# Single substitutions in a nanobody directed at a Pseudomonas carrier domain

A tyrosine at the end of a helix, just after a pair of lysines, was the only aromatic residue in the binding site on the target, a carrier domain-containing protein from Pseudomonas. The binder was a nanobody (VHH) of 114 residues. All structures and effects described here came from computational prediction, and none was confirmed by experiment.

Target sequence: MLEDTLKADITADYTAWIEEALENPVAQDENFLDVGGNSMIALELNKRLRKKYDIEVSIEKLFNKSIADAINHSLNQ

Starting nanobody sequence: QVQLVETGGGLVQPGGSLRLSCTASGFVSDKSMRTWYRQAPGKQRELVAVINSTGEYINYTDSVRGRFTISRDNTKNMVYLQMNSLKPEDTAVYYCNVYRSSSWGQGTQVTVSS

Co-folded model of the target and the binder:
Amino acid sequence: MLEDTLKADITADYTAWIEEALENPVAQDENFLDVGGNSMIALELNKRLRKKYDIEVSIEKLFNKSIADAINHSLNQ
Amino acid sequence: QVQLVETGGGLVQPGGSLRLSCTASGFVSDKSMRTWYRQAPGKQRELVAVINSTGEYINYTDSVRGRFTISRDNTKNMVYLQMNSLKPEDTAVYYCNVYRSSSWGQGTQVTVSS
């Protein structure tokens, strides 16, 4: 289903961009801050999301939930 | 409120072509991902094609890949779906929307029948 593929493309890119910024693999069930994320990285991730997909991830959800939960919140709004 | 209006549907024979247009009755941000969905009788609405604001990300459901082309003209705030090599299974009401919007227009009927 294309809708599932779109969500998977967004999720894969977002995860890869986190790994690029941190220079380490991350699991989506981890929290962004726990794996070394910060507000500057979060803002840059949203700039990239807006450019490629015209969406954003809530920084509040990113800081307070798992990476997976933050993405899912954004894709199901 | 913004409403999107679909036009260009009709009755066509298998192998034929149609071009659908999506117009807006108000402001739609040119920084929005635009979509075409379709709904056949008795089926769930399915995402058929998607295009981001720059046209750099485009994707299609597998059953239409290579036959349908989504495009947009941001200067006219228009979105199009060129449908070639139409098949009976493409028969559906087609809707355009902004990605993740829950507000739907009336759609435009496409019927492919010999």
């Amino acid at each position: 289903m294309l809708e599932d593929t779109l969500k998977a493309d967004i999720t894969a890119d977002y995860t890869a961009w986190i790994e690029e910024a941190l220079e380490n693999p991350v699991a989506q069930d981890e929290n962004f801050l726990d794996v070394g994320g910060n507000s500057m990285i979060a803002l840059e991730l949203n700039k990239r999301l807006r450019k490629k997909y015209d969406i954003e991830v809530s920084i509040e959800k990113l800081f307070n939930k798992s990476i997976a939960d933050a993405i899912n919140h954004s894709l199901n709004q | 409120q913004v409403q999107l209006v679909e036009t260009g549907g009709g009755l066509v024979q298998p192998g034929g072509s149609l071009r659908l247009s999506c117009t807006a009755s108000g402001f739609v941000s040119d920084k929005s991902m635009r979509t075409w969905y379709r709904q056949a009788p008795g089926k769930q609405r399915e995402l058929v094609a998607v295009i981001n604001s720059t046209g750099e990300y485009i994707n299609y459901t597998d059953s239409v890949r290579g036959r349908f082309t989504i495009s947009r003209d941001n200067t006219k705030n228009m979105v199009y779906l060129q449908m070639n090599s139409l098949k009976p299974e493409d028969t559906a009401v087609y809707y355009c929307n902004v990605y993740r919007s829950s507000s739907w227009g009336q759609g435009t009927q496409v019927t492919v029948s010999s």

Residues are numbered sequentially along each chain, not by an antibody numbering scheme. That tyrosine, Tyr53, shared its helix with Lys51 and Lys52 and was followed by Asp54 in a loop. The site also took in the target's N-terminal helix, from Leu2 to Asp9, and its C-terminal end, from Ser74 to Gln77.

In the starting model, the nanobody's Met33 (CDR1) and Tyr57 (CDR2) lay against the target's Leu6 and Tyr53, and Tyr57 also hydrogen-bonded to Asp9. Elsewhere in CDR2, Asn52 bonded to the backbone of the target's Lys52, Ser53 bonded to its Asp54, and Asn59 touched its Leu2. Framework residue Leu47 covered the target's Leu2 and Glu3. From CDR3, Tyr99 contacted the target's Leu6 and Ile55, while Arg100 reached its C-terminal end. Each trial made one substitution in the best design so far and was compared with that design.

Trial 1. Changing Gly55 to Glu in CDR2 was predicted to make the nanobody bind more tightly. Neither residue held a stable contact with the target, but the neighbouring positions gained some. The nanobody's Asn52 and Thr54 formed hydrogen bonds to the backbone of the target's Lys51, and its Glu56 formed a salt bridge with the same lysine. The benefit therefore appeared indirect: replacing a flexible glycine may have favored a loop shape that fitted the end of the target helix. Glu55 was carried forward.

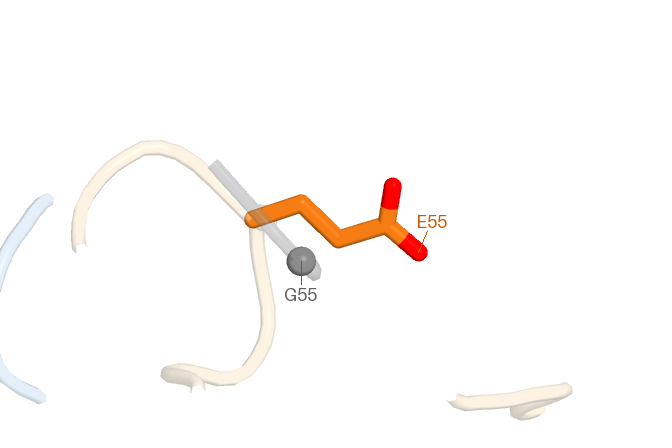
Gly55 to Glu, with no target residue near enough to be drawn; close-ups show the old side chain in gray, the new one in orange and target residues in blue. The close-ups each come from a single predicted structure, whose polar contacts are dashed; the description keeps to bonds found in a majority of the models.

Trial 2. With Tyr57 changed to Val in CDR2, the design ranked far worse. The tyrosine had rested against the target's Leu6, Asp9, Lys52 and Tyr53 and hydrogen-bonded to Asp9, whereas valine kept no consistent contact. The nanobody's Met33 moved from the target's Leu6 toward Asp54, and its Ile58 met the target's Tyr53. The Thr54 hydrogen bond and Glu56 salt bridge to the target's Lys51 were also lost. A short, branched side chain probably could not span the gap between the helices, and the variant was dropped.

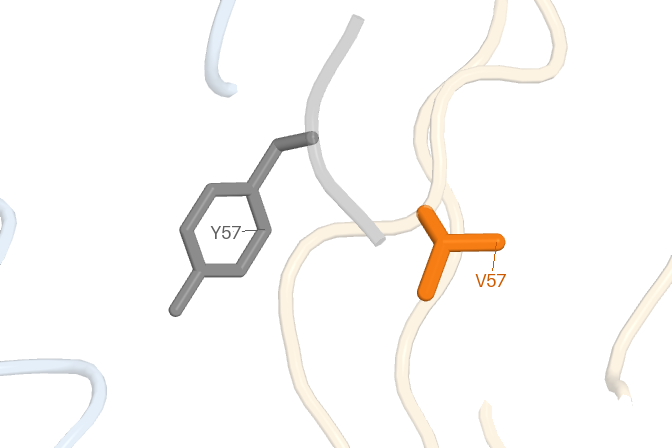
Tyr57 to Val, with the previous binder superposed on the new pose and no target residue close enough to appear.

Trial 3. The substitution of Ser32 to Tyr in CDR1 had a strongly negative predicted effect. Like the serine, the tyrosine only grazed the target's Asp54, so the ring added no useful contact. The nanobody's Met33 gained packing against Asp54, but its Thr54 and Glu56 lost their polar links to the target's Lys51. The added bulk may have shifted the binder enough to pull CDR2 off that lysine. Ser32 was retained.

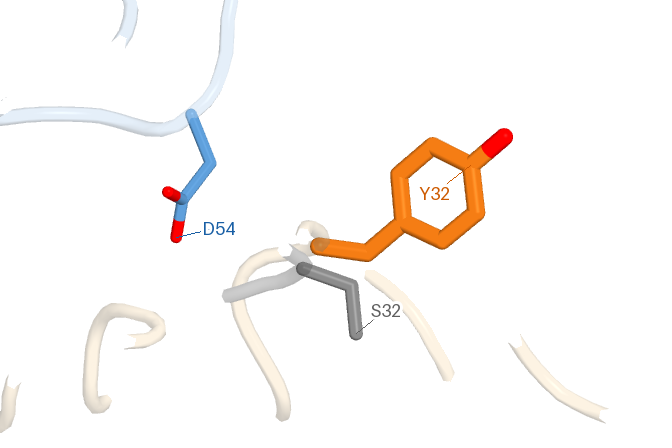
Ser32 to Tyr, shown with the target's Asp54.

Trial 4. Tyr57 to Asn was predicted to be highly deleterious. The variant could not be placed reliably on the target, so its contacts could not be assessed. Asparagine can donate a hydrogen bond, but it is much shorter than tyrosine and has no ring. It seemed unlikely to reach the target's Asp9 while also covering Leu6 and Tyr53, and the tyrosine stayed.

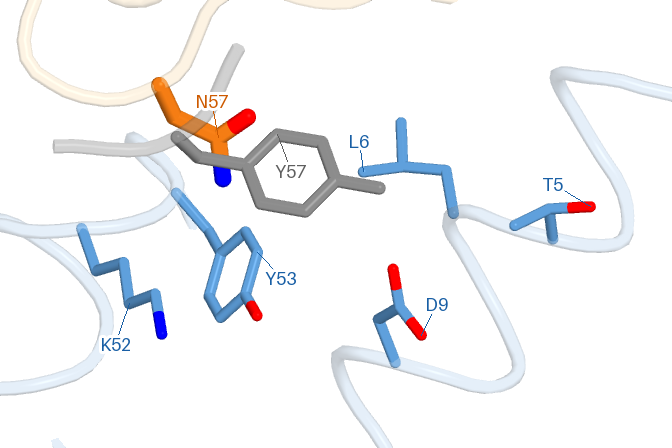
Tyr57 to Asn among the target's Thr5, Leu6, Asp9, Lys52 and Tyr53.

Trial 5. Changing Tyr99 to Val in CDR3 led to much weaker predicted binding. In the best design so far, this tyrosine hydrogen-bonded to the target's Glu3 and lay against Glu3 and Leu6. Valine made no lasting contact, and the salt bridge between the nanobody's Glu56 and the target's Lys51 disappeared as well. The N-terminal helix presents an acid beside a leucine here, which plausibly suits a long aromatic side chain with a polar tip. The substitution was discarded.

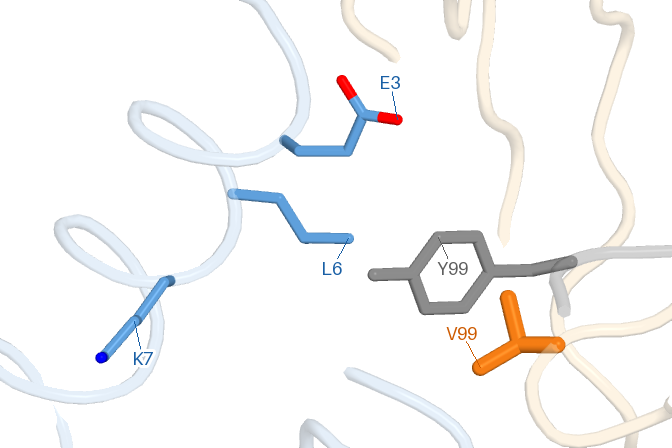
Tyr99 to Val beside the target's Glu3, Leu6 and Lys7.

Trial 6. The design carrying Met33 to Asp in CDR1 ranked far worse. Methionine had contacted the target's Leu6 and Tyr53, with its backbone hydrogen-bonded to Asp54, while the aspartate variant gave no trustworthy pose. General chemistry suggested a cause: a short, charged side chain would give up nonpolar packing and bring a carboxylate close to both a hydrophobic patch and the target's Asp54. Met33 was kept.

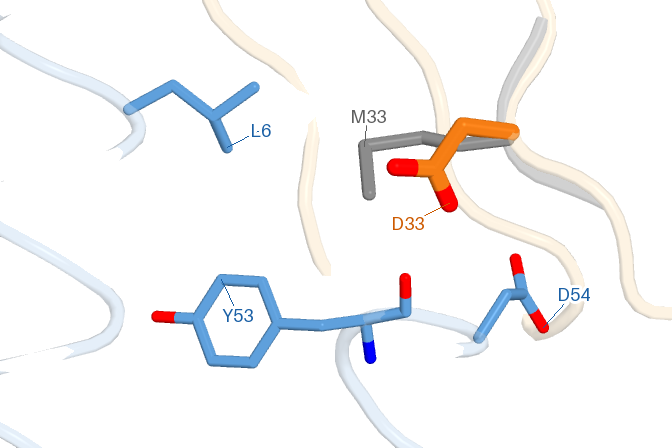
Met33 to Asp, with the variant overlaid on the earlier design's pose and the target's Leu6, Tyr53 and Asp54 drawn.

Trial 7. For Tyr57 to Ile, the predicted effect was large and negative. No dependable pose emerged to compare with the tyrosine's contacts on the target's Leu6, Asp9, Lys52 and Tyr53. Isoleucine offers more nonpolar surface than valine, but has neither a flat ring nor a hydrogen-bonding group. Hydrophobicity alone thus appeared insufficient at this position, and the best design so far stood.

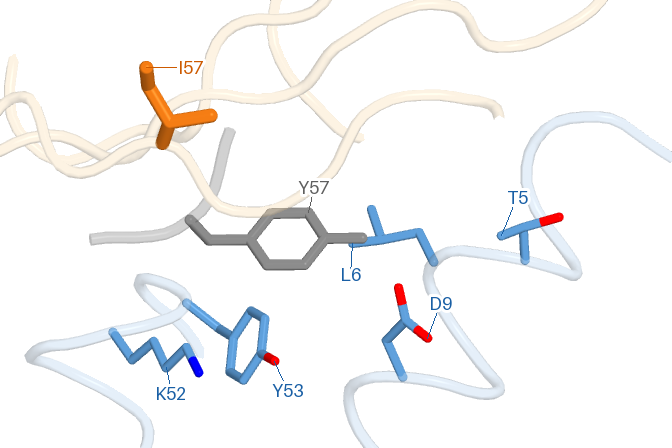
Tyr57 to Ile, with the target's Thr5, Leu6, Asp9, Lys52 and Tyr53.

Trial 8. Lys31 to Ile in CDR1 was predicted to be beneficial. Both residues made only marginal contact with the target's Asp54, and no contact was gained or lost elsewhere, so the contacts did not explain the result. Although a lysine near an aspartate might look favorable, this one had formed no salt bridge to lose. Ile31 was carried forward together with Glu55.

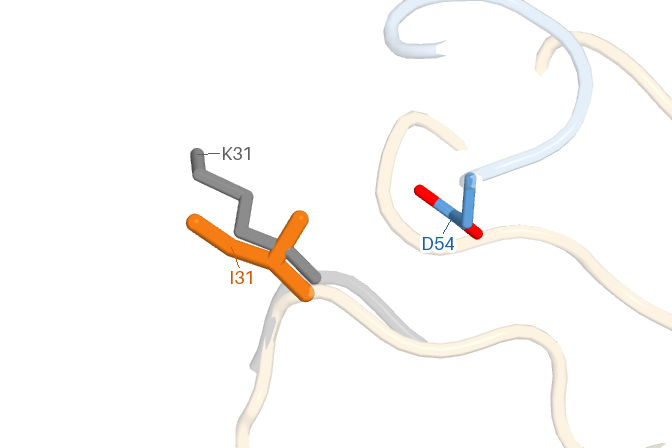
Lys31 to Ile near the target's Asp54.

Trial 9. After Tyr57 was changed to Thr, the nanobody was predicted to bind much more weakly. Threonine touched the target's Tyr53 and hydrogen-bonded to the backbone of Lys52, but did not reach Leu6 or Asp9. The rest of CDR2 loosened too: Thr54 and Glu56 lost their packing against the target's Lys51 and Lys52, respectively, and Asn59 lost a hydrogen bond to Asp9. A hydroxyl on a short side chain apparently served only one of the helices that tyrosine had bridged. The variant was set aside.

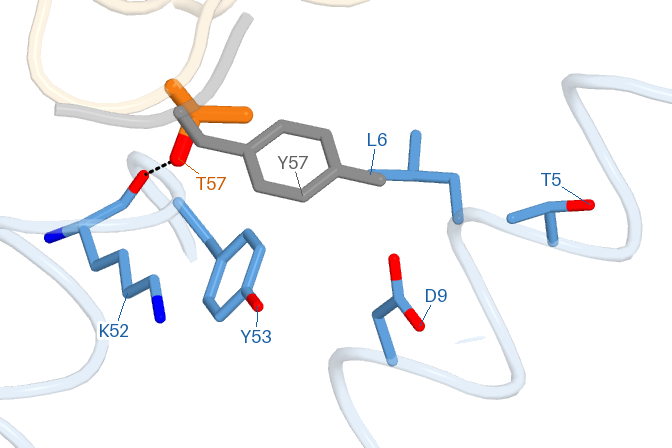
Tyr57 to Thr, surrounded by the target's Thr5, Leu6, Asp9, Lys52 and Tyr53.

Trial 10. Tyr57 to Arg ranked far worse than the best design so far. In principle, arginine is long enough to pair with the target's Asp9, but the variant's placement was too uncertain to show any such interaction. A flexible, positively charged side chain may be a poor replacement for a ring that sat against Leu6 and Tyr53 and next to the positive Lys52. Tyr57 remained in place.

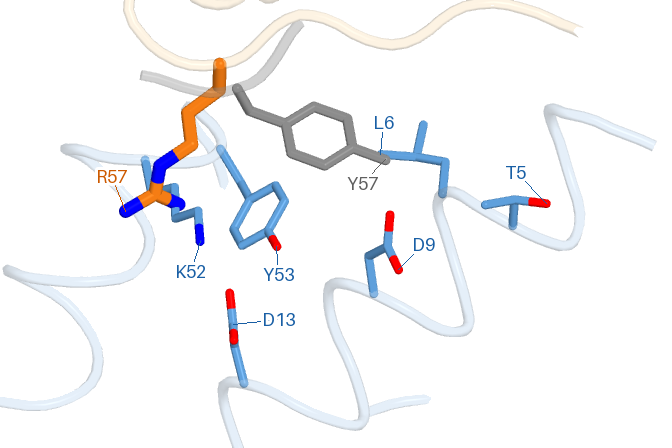
Tyr57 to Arg, with the variant superposed on the earlier design's pose beside the target's Thr5, Leu6, Asp9, Asp13, Lys52 and Tyr53.

Trial 11. Thr54 to Ser in CDR2 was predicted to be neutral. Serine preserved both the hydrogen bond to the backbone of the target's Lys51 and the packing against that residue. The threonine methyl group therefore seemed dispensable, with either small hydroxyl-bearing residue able to fill the role. As nothing was gained, Thr54 was kept.

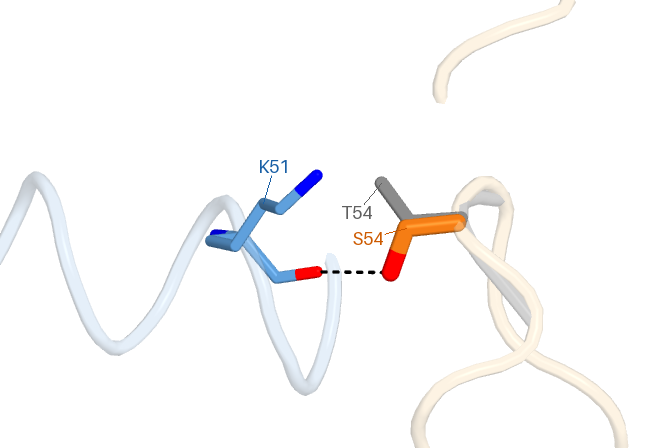
Thr54 to Ser next to the target's Lys51.

Trial 12. Changing Arg100 to Ser in CDR3 had a strongly negative predicted effect. Arginine had hydrogen-bonded to the backbone of the target's Ser74 and Gln77 and rested against Gln77, whereas serine merely brushed Ser74, Leu75 and Gln77. In CDR2, Thr54 and Glu56 also lost packing against the target's lysines, and Asn59 lost its bond to Asp9. Arginine's length and guanidinium group probably suited the backbone carbonyls at the end of the C-terminal helix, and that anchor may have steadied the whole pose. Arg100 was retained.

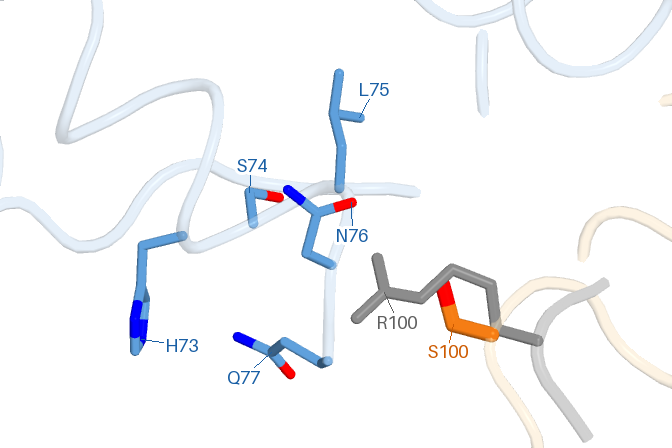
Arg100 to Ser, facing the target's His73, Ser74, Leu75, Asn76 and Gln77.

Trial 13. The substitution of Asn52 to Ile in CDR2 was predicted to weaken binding greatly. Asparagine had hydrogen-bonded to the backbone of the target's Lys51 and Lys52. Isoleucine lay against the target's Lys52 and Tyr53 but made neither bond. The loss spread along the loop, as the nanobody's Ser53 no longer bonded to the target's Asp54, nor its Thr54 to Lys51. The amide appeared to cap the helix end and position its neighbours, which a nonpolar side chain of similar size could not do. The variant was not adopted.

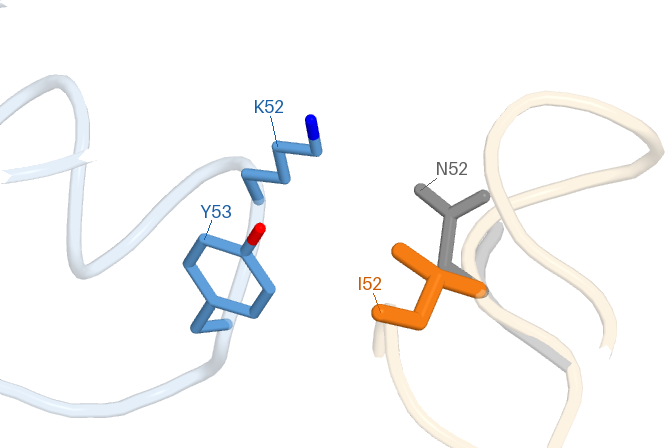
Asn52 to Ile, with the previous binder overlaid on the new pose and the target's Lys52 and Tyr53 drawn.

Trial 14. With Ser32 changed to Ala, the design ranked about the same. Alanine, like serine, only skimmed the target's Asp54, and the other contacts were unchanged. Taken with the tyrosine result in trial 3, this suggested that small size mattered more here than the hydroxyl. The best design so far kept Ser32.

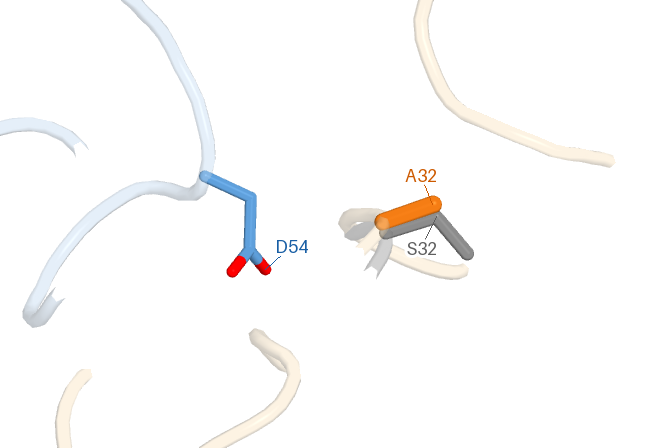
Ser32 to Ala alongside the target's Asp54.

Trial 15. Tyr57 to Phe was predicted to be strongly deleterious. The ring still met the target's Leu6 and Tyr53, but the hydrogen bond to Asp9 and the packing against Asp9 and Lys52 were gone. The nanobody's Met33 shifted from the target's Leu6 toward Asp54, its Tyr99 gained contact with Ile55, and its Asn52 and Thr54 lost their bonds to the Lys51 backbone. Because phenylalanine differs from tyrosine only by the hydroxyl, the bond to Asp9 probably helped hold the ring, and CDR2 with it, in register. The substitution was rejected.

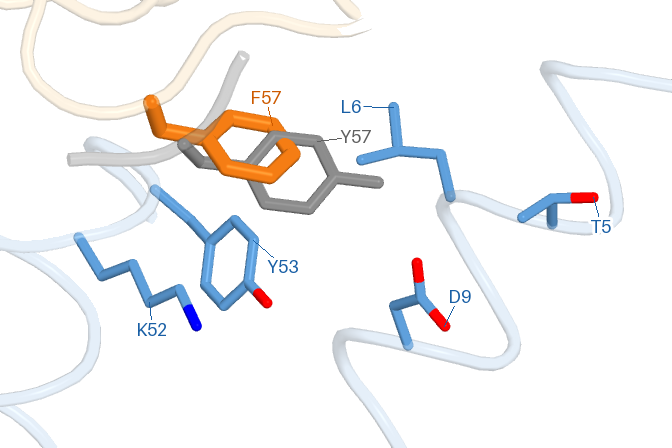
Tyr57 to Phe, set against the target's Thr5, Leu6, Asp9, Lys52 and Tyr53.

Trial 16. Ile31 to Val in CDR1 left predicted binding essentially unchanged. Each side chain made only glancing contact with the target's Asp54. The advantage over lysine therefore did not seem to depend on isoleucine's extra carbon, although its source remained unclear. Ile31 was retained.

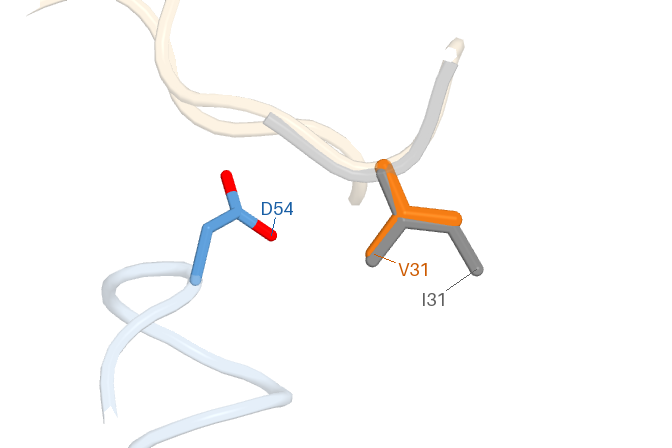
Ile31 to Val, drawn with the target's Asp54.

The best design overall combined Gly55 to Glu with Lys31 to Ile. It ranked far better than the starting nanobody, and its interface was predicted with confidence, although neither new side chain made substantial contact with the target.

Final nanobody sequence: QVQLVETGGGLVQPGGSLRLSCTASGFVSDISMRTWYRQAPGKQRELVAVINSTEEYINYTDSVRGRFTISRDNTKNMVYLQMNSLKPEDTAVYYCNVYRSSSWGQGTQVTVSS

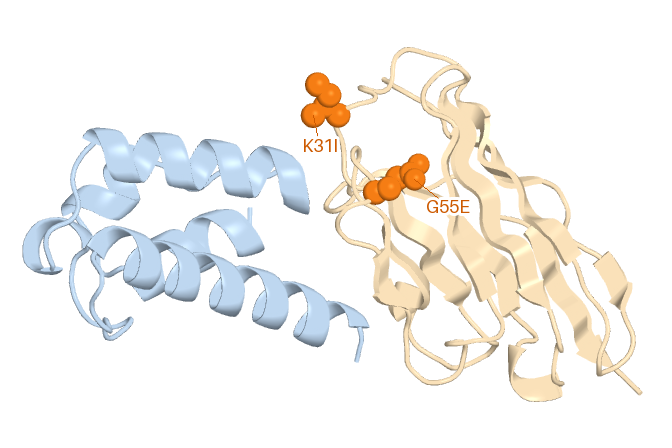
The whole final complex, with the target in pale blue, the binder in pale orange and the side chains that differ from the start as orange spheres.

For this target, the predictions favored a binder that covered the nonpolar patch of Leu6 and Tyr53 and hydrogen-bonded to the acids and helix ends around it. Nanobody position 57 called for tyrosine, apparently for both its ring and its hydroxyl, since Val, Asn, Ile, Thr, Arg and Phe all ranked far worse. Nonpolar Met33 was preferred on the same patch, Tyr99 against the target's Glu3 and Leu6, and the long hydrogen-bond donor Arg100 at its C-terminal end, though each was compared with only one alternative.

At the helix end formed by the target's Lys51 and Lys52, the predictions favored a polar CDR2, with Asn52, Thr or Ser at position 54, and Glu over Gly at position 55. The nanobody's Leu47, Ser53, Glu56 and Asn59 also contributed contacts but were not varied. At the edge of the interface, Ile or Val suited position 31 and a small residue suited position 32. The changes to avoid were any of the tested replacements for Tyr57, bulk at position 32, an acid at 33, a nonpolar side chain at 52, and shortening the side chain at 99 or 100.